User: The target is the nucleotidyltransferase domain-containing protein from Sphingomonas solaris.

Target sequence: MLRRSPDPCAAVTFGAMCEQIKTAIAESLKSHPSVASAWGFGSFFRGEDYHDIDILVVIEATNGRLLDISRAIRTTLLRIEHTIGTSIDLIILTETEFESRPLRDMDQLVRITA

Starting nanobody, numbered sequentially along the chain: QVQLQESGGGLVQAGGSLRLSCAASGRTFSDYAMGWFRQAPGKEREFVATVFARRDITVYADFVKGRFTLSRDNAKNMVYLQMNSLKPEDTAVYYCGALRAGINSVILGEYAYWGQGTQVTVSS

This is the structural model for those sequences.
């Protein structure tokens, strides 16, 4: 991209649908206080042909119930899949893994306010 | 169900290299996220590296990034961990693990399938 907006959802013709999906995910994650941040990436958030919607959820590294938290987040996002009619490909990292910048798209993540 | 078998462990001097291999059985190998964990005596099994299912994404634990490289060969149903610049603190049993199909995570409790482990010993 020669020029990038801070939020590609706002800049493309898919913007209304993209913003609706961002909002739905952000609202659903409010019930999960251990979520530190959530991010969109991949072809959907670049406005390209897609098969699923790529979502990264970052959870607090100091929480001792990581497995239970992970399962609860997956359950929450499964309900959103039904509503939006598209699969969510979910990655869950702790803050520790996230800080290592493990994704190729780290500079292109679209923030989904948690 | 997937079955996993590790190989390539052994004794190596500090600064040396080893390549661990994990052979997997199953028809849809590429549908499984695959990774390595390690466990030193008296410690909990800890995350080392994972390559995600259906994605060209690899995640490394902070302490091993830059020294270890994880790769996947779907044609051979193999996952490899290239370990360079080995240190005595890398001494552990290394376990190959896999998640259930469609799940991508670094969280230990989500891994459903495990190999028997291969010992890596790094001497000073």
């Amino acid at each position: 991209m020669l020029r990038r907006s801070p939020d590609p959802c706002a800049a493309v013709t898919f913007g209304a649908m993209c913003e609706q999906i961002k909002t739905a995910i952000a609202e659903s994650l409010k019930s999960h206080p251990s979520v530190a941040s959530a991010w969109g990436f991949g072809s959907f958030f670049r406005g390209e042909d897609y098969h699923d919607i790529d979502i990264l959820v970052v959870i607090e590294a100091t929480n001792g119930r990581l497995l239970d938290i992970s399962r609860a987040i997956r359950t929450t996002l499964l309900r959103i899949e039904h509503t939006i009619g598209t699969s969510i490909d979910l990655i869950i990292l702790t803050e520790t893994e996230f800080e290592s910048r493990p994704l190729r798209d780290m500079d292109q993540l679209v923030r989904i306010t948690a | 169900q997937v079955q996993l078998q590790e190989s390539g462990g052994g004794l190596v001097q500090a600064g040396g290299s080893l390549r661990l291999s994990c052979a997997a059985s199953g028809r849809t190998f590429s549908d499984y996220a695959m990774g390595w964990f390690r466990q030193a005596p008296g410690k909990e099994r800890e995350f080392v590296a994972t390559v995600f299912a259906r994605r060209d994404i690899t995640v490394y634990a902070d302490f091993v990034k830059g020294r270890f490289t994880l790769s996947r060969d779907n044609a051979k149903n193999m996952v490899y961990l290239q370990m360079n610049s080995l240190k005595p603190e890398d001494t552990a049993v290394y376990y190959c693990g896999a998640l259930r199909a469609g799940i991508n995570s670094v969280i230990l409790g989500e891994y459903a399938y495990w190999g028997q482990g291969t010992q890596v010993t790094v001497s000073s």

All structures and outcomes here are computed predictions, untested by experiment.

Rate the predicted effect of the binder's Arg55 to Lys: helps, hurts, or neutral?

Expert: It helps. The starting design has no reliable placement on the target, whereas Lys55, in CDR2, forms salt bridges with the target's Asp52 and Asp54. Both side chains are positive, so lysine's slimmer tip may simply fit better. This variant becomes the parent, the best design so far and the base for further changes.

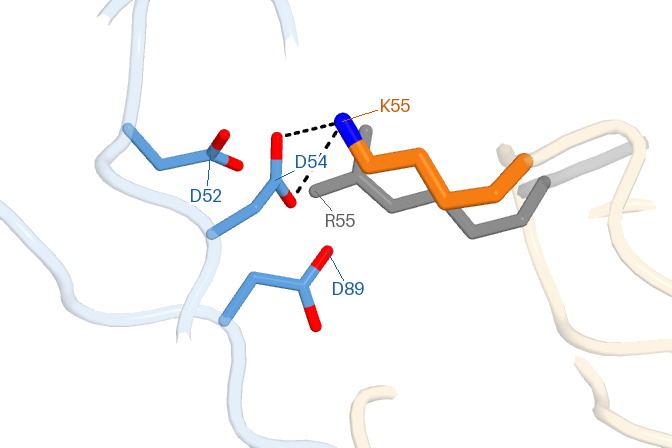
Arg55 to Lys near the target's Asp52, Asp54 and Asp89, with the old side chain gray, the new one orange and target residues blue. These views use one predicted model apiece and draw its polar contacts as dashes; a bond that most other predictions lack is treated as absent in the text.

User: With Ser105 to Lys, is predicted binding increased, decreased, or unchanged?

Expert: Greatly decreased. Ser105, in CDR3, grazes the target's Arg74 and Ile92, and with lysine the model finds no convincing complex. A long, positive side chain may be crowded here or repelled by Arg74. Serine stays.

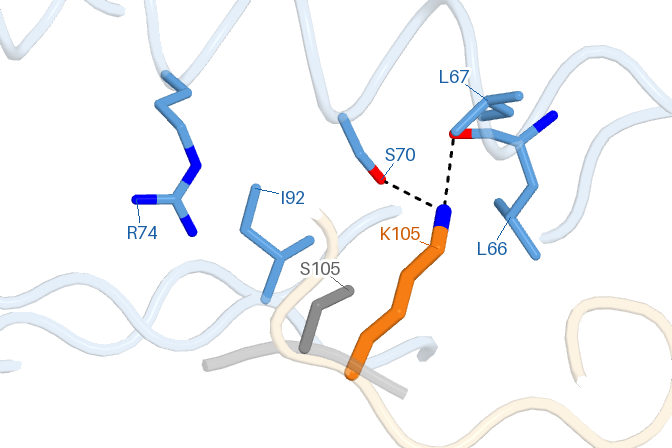
Ser105 to Lys, with the target's Ser70, Arg74 and Ile92.

User: What is expected of Ile103 to Tyr, relative to the parent?

Expert: Binding is likely much improved. Ile103, in CDR3, only brushes the target's Arg74, while tyrosine packs against it, plausibly because a flat ring suits arginine's planar charged group. The binder's Val106 also gains a backbone-to-backbone hydrogen bond with the target's strand residue Ile92. Binder Ile57 loses its packing on target Phe41, and binder Glu110 its hydrogen bond to target Ser70, yet this is the new parent.

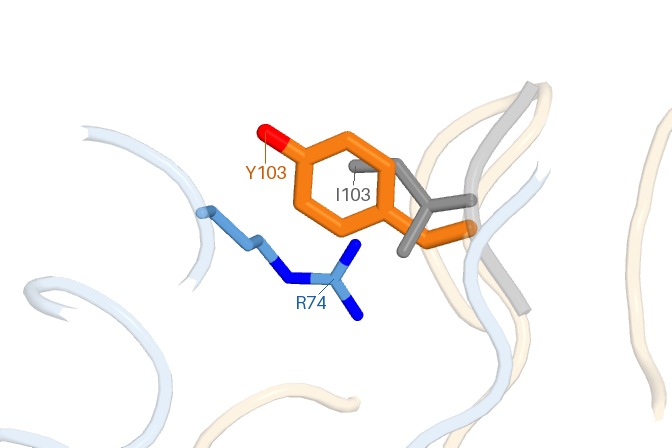
Ile103 to Tyr, with the target's Arg74.

User: Is predicted binding lost with Ser105 to Thr?

Expert: No, it's preserved at about the same level. Where serine makes light contact, threonine packs on the target's Ile92 and hydrogen bonds to its backbone. The binder's Lys55 adds packing on target Asp89, and its Glu110 gains contacts with target Leu67 and Ser70. These bring no clear benefit, so serine stays, but the position seems to accept small hydroxyl side chains.

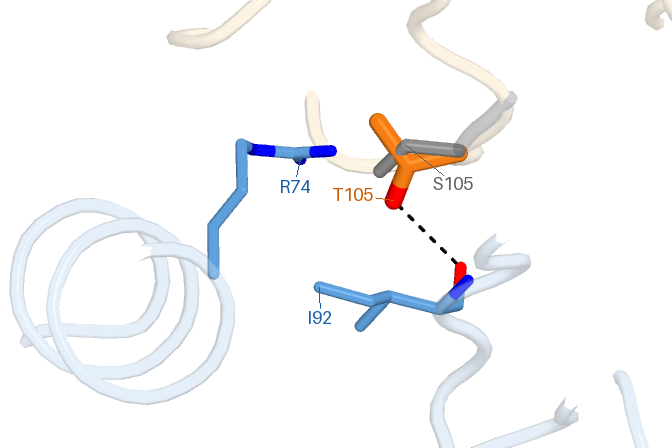
Ser105 to Thr, with the target's Arg74 and Ile92.

User: Does Asp31 to Thr help or hurt in the prediction, or is it neutral?

Expert: Neutral. Neither residue at this CDR1 position keeps a steady contact with the target, which probably explains why removing the charge matters little. The parent keeps Asp31.

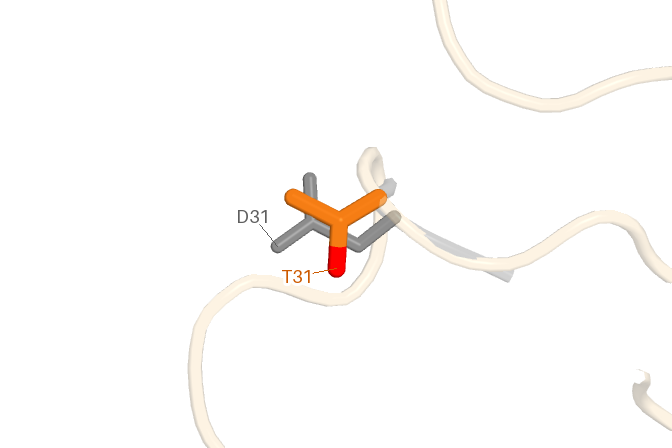
Asp31 to Thr, with no target residue near enough to draw.

User: How would you classify the computed effect of Val59 to Arg on binding?

Expert: Sharply decreased. Val59, in CDR2, packs against the target's Leu93, Glu97 and Pro102, and arginine leaves no dependable binding position. Although Glu97 offers an opposite charge, this spot appears to prefer a compact, nonpolar side chain. Valine is retained.

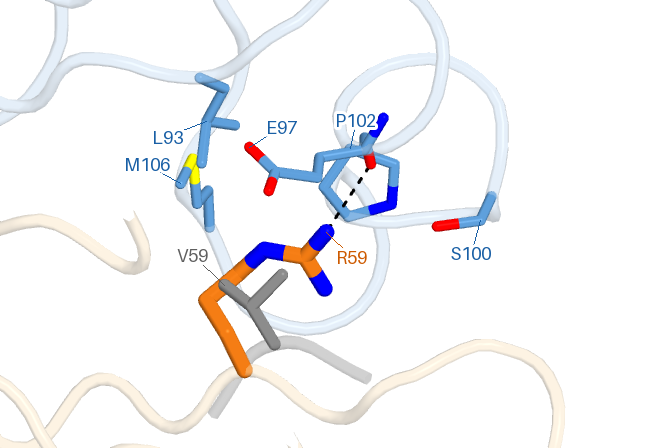
Val59 to Arg, with the target's Leu93, Glu97 and Pro102.

User: How is Gly102 to Leu expected to compare with the parent?

Expert: Binding is likely much impaired. Gly102, in CDR3, lightly touches the target's Asp89, and leucine has no lasting target contact. So small a loss hardly explains the result, but the loop may need glycine's flexibility or small size. Glycine stays.

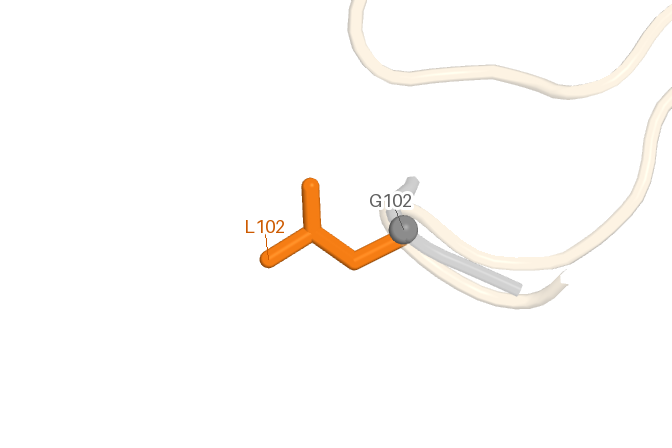
Gly102 to Leu, with no target residue within drawing range.

User: Does the model lose binding with Phe52 to Tyr?

Expert: Yes, predicted binding declines steeply. Phe52, in CDR2, rests on the target's strand residues Ile91 and Leu93, while the tyrosine variant cannot be placed with confidence. The added hydroxyl may lack room or a polar partner on this hydrophobic patch. The change is dropped.

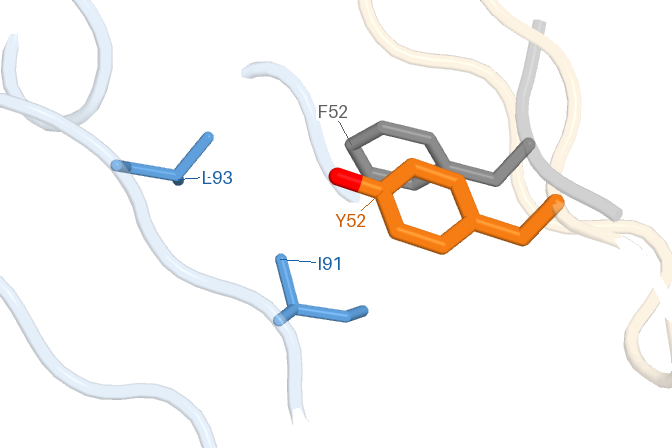
Phe52 to Tyr, with the target's Ile91 and Leu93.

User: How does Ile57 to Phe rate in the prediction?

Expert: Neutral. Ile57, in CDR2, packs on the target's Leu103, and phenylalanine reaches Phe41 and Arg104 as well. The binder's Asp56 also gains a backbone hydrogen bond to that arginine. There seems to be room for a ring but no clear reward, so isoleucine remains.

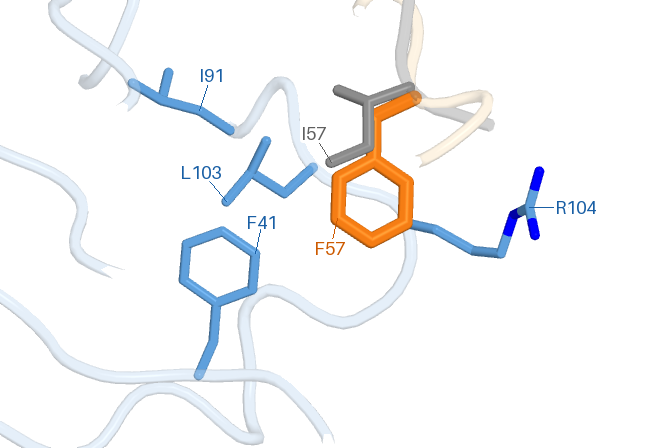
Ile57 to Phe, with the target's Phe41, Leu103 and Arg104.

User: Does Ile107 to Leu raise predicted binding, lower it, or leave it unchanged?

Expert: It lowers it greatly. Ile107, in CDR3, packs against Leu66 on a target helix, and with leucine no credible complex emerges. The two are equally large and similarly hydrophobic, so isoleucine's branching next to the backbone probably matters for the fit or the loop's shape. Ile107 stays.

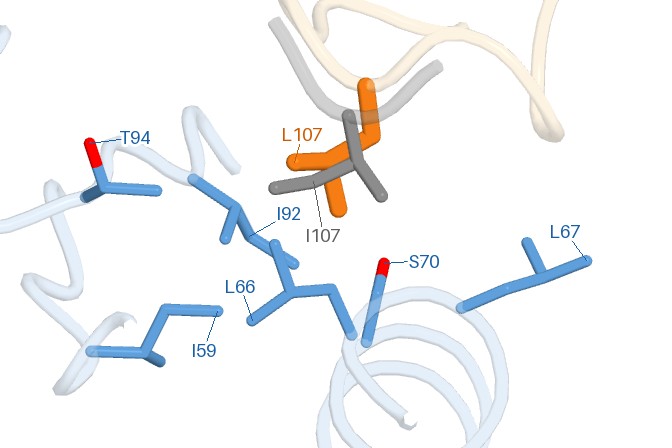
Ile107 to Leu, with the target's Leu66, Leu67 and Ile92.

User: What is the expected outcome of Ile57 to Leu?

Expert: Likely comparable to the parent. Isoleucine's packing on the target's Leu103 gives way to glancing contacts with Ile91, Leu103 and Arg104. With phenylalanine also tolerated, this position appears undemanding about hydrophobic shape. The parent is unchanged.

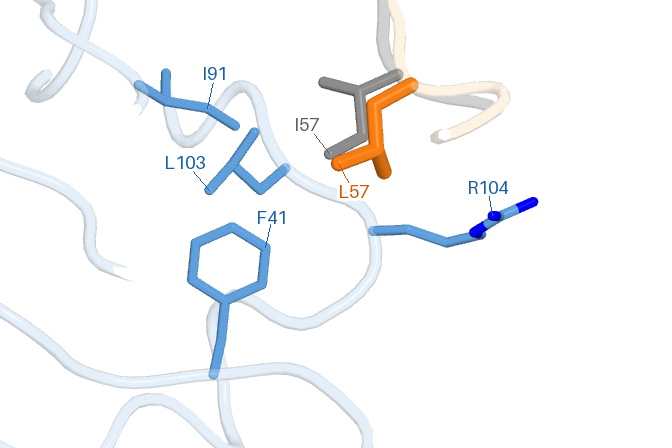
Ile57 to Leu, with the target's Ile91, Leu103 and Arg104.

User: Is binding predicted to be lost with Ala33 to Gly?

Expert: No, it's predicted to improve. Neither residue at this CDR1 position contacts the target steadily, but the binder's Glu110 regains its hydrogen bond to the target's Ser70. The effect is presumably indirect, perhaps because removing a methyl group lets neighboring loops settle. Gly33 joins the parent.

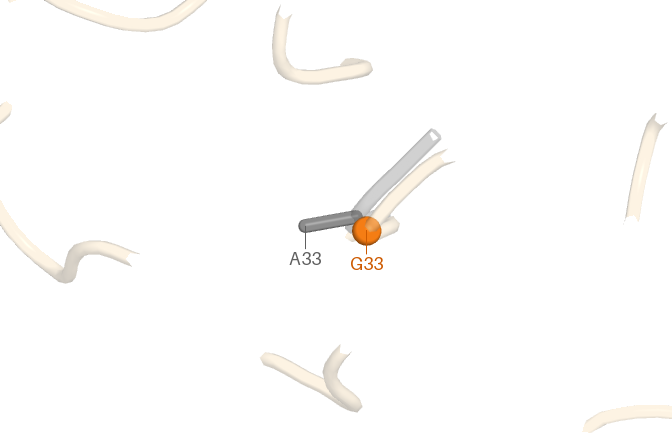
Ala33 to Gly, with no target residue close enough to show.

User: Is Glu110 to His predicted to help, hurt, or be neutral?

Expert: It hurts badly. Glu110, in CDR3, hydrogen bonds to the target's Ser70 and forms a salt bridge with Arg74 on the same helix. With histidine the modelled complex becomes unreliable, probably because a mostly neutral ring cannot replace the negative charge. Glutamate stays.

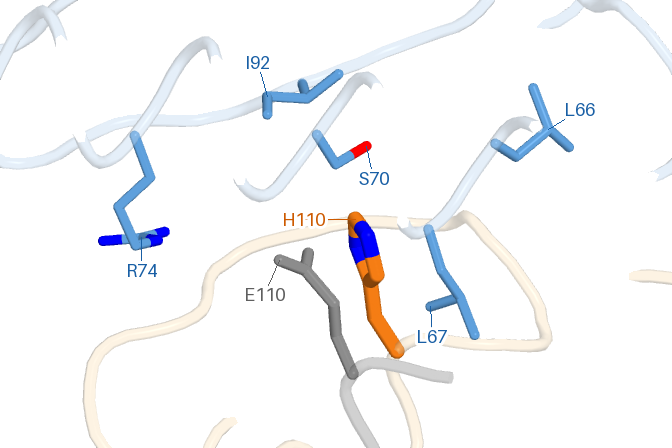
Glu110 to His, with the target's Ser70 and Arg74.

User: Now that the parent carries Gly33, how do you classify Phe52 to Tyr?

Expert: Predicted binding is again greatly decreased. Phenylalanine still packs on the target's Ile91 and Leu93, and tyrosine again gives no trustworthy placement. Gly33 does not appear to make the hydroxyl acceptable, so Phe52 remains.

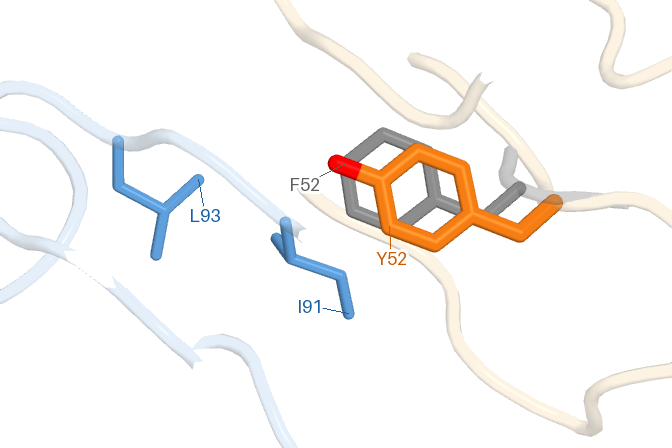
Phe52 to Tyr in the Gly33 parent, with the target's Ile91 and Leu93.

User: Relative to the parent, what is expected of Glu110 to Val?

Expert: Binding is likely severely impaired, and the binder has no well-defined position. Valine's short, nonpolar side chain can supply neither the hydrogen bond to the target's Ser70 nor the salt bridge to Arg74. As with histidine, this suggests that the carboxylate matters, and glutamate is kept.

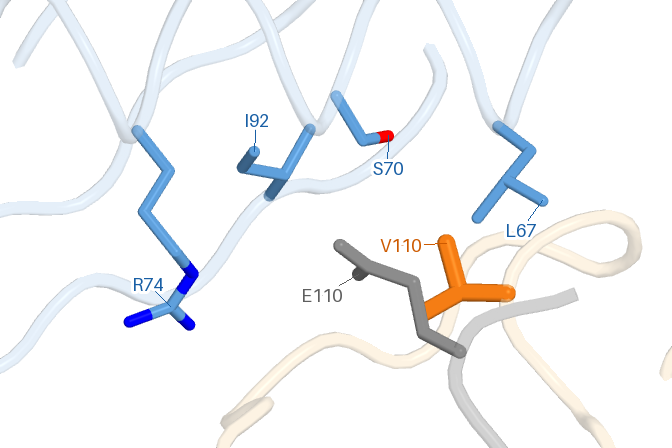
Glu110 to Val, with the target's Leu67, Ser70 and Arg74.

User: Does Gly109 to Lys cost any predicted binding?

Expert: Yes, a great deal. Gly109, in CDR3, skims the target's Leu67, and the lysine variant yields no convincing complex. A long, charged side chain may sit poorly by that leucine, or the loop may need a backbone shape that favors glycine. The parent keeps Gly109.

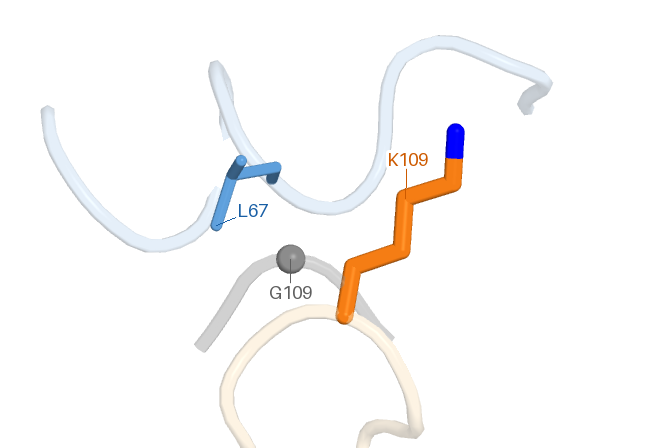
Gly109 to Lys, with the target's Leu67.

User: How would you rate the predicted effect of Phe52 to Trp?

Expert: It hurts substantially. Tryptophan keeps the packing on the target's Ile91 and adds Phe41, Asp89 and Leu90, but loses Leu93. The binder's Asn104 gains a backbone hydrogen bond to target Arg74 and its Glu110 packs on that arginine, while its Val59 loses target Glu97. The contacts alone don't explain so large a drop, though the bigger ring may shift the binder into a poorer fit. Phenylalanine stays.

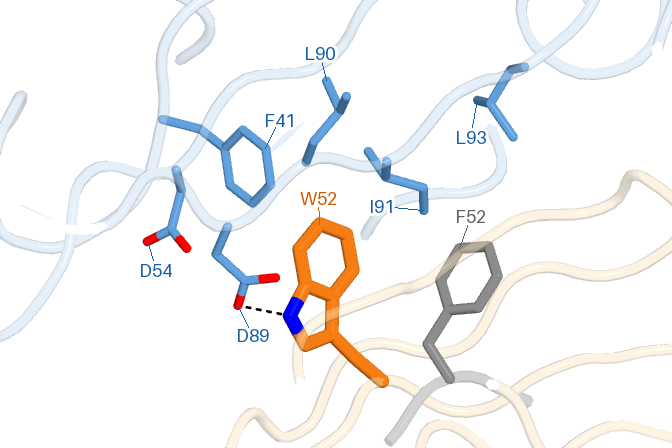
Phe52 to Trp, with the target's Phe41, Asp89, Leu90, Ile91 and Leu93.

User: With Phe52 to Asp, is computed binding increased, decreased, or unchanged?

Expert: Strongly decreased, with no reliable placement. Aspartate puts a small, charged group where a ring covered the target's Ile91 and Leu93. Together with tyrosine and tryptophan, this suggests that the patch needs both nonpolar character and a particular size. Phe52 is retained.

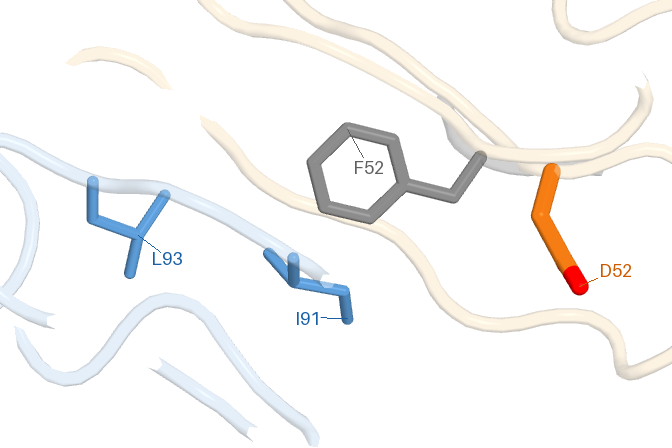
Phe52 to Asp, with the target's Ile91 and Leu93.

User: Which design is best overall?

Expert: The one combining Arg55 to Lys, Ile103 to Tyr and Ala33 to Gly. It is predicted to bind far better than the starting design, with moderate confidence in the modelled interface.

Final sequence: QVQLQESGGGLVQAGGSLRLSCAASGRTFSDYGMGWFRQAPGKEREFVATVFARKDITVYADFVKGRFTLSRDNAKNMVYLQMNSLKPEDTAVYYCGALRAGYNSVILGEYAYWGQGTQVTVSS

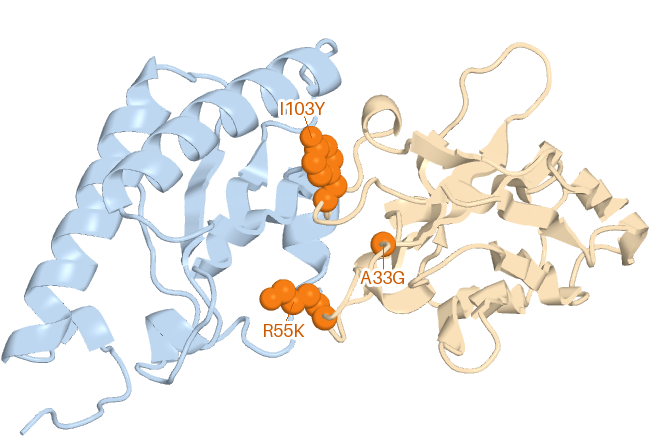
The final complex, with the target pale blue, the binder pale orange and side chains that differ from the start as orange spheres.

User: What does this target want from a binder?

Expert: The predictions favor closely fitted hydrophobic packing flanked by paired charges. In CDR2, Phe52 covers the target's Ile91 and Leu93, and compact Val59 meets its Leu93, Glu97 and Pro102. Lys55 supplies a positive charge for the target's Asp54 and Asp89 in the final model, and Asp56 a negative one for its Arg104.

In CDR3, the binder's Asn104 and Val106, neither varied here, form backbone hydrogen bonds with the target's Ile92. On the target's helix, the predictions favor aromatic Tyr103 against Arg74, branched Ile107 against Leu66, and acidic Glu110 reaching Ser70 and Arg74.

They also favor glycine at binder positions 33, 102 and 109, and serine or threonine at 105. Position 57 accepts isoleucine, leucine or phenylalanine, and 31 aspartate or threonine. They argue against long, positive side chains at 59, 105 and 109, leucine at 102 or 107, removing the charge at 110, and a larger or more polar residue at 52, even one that touches more of the target.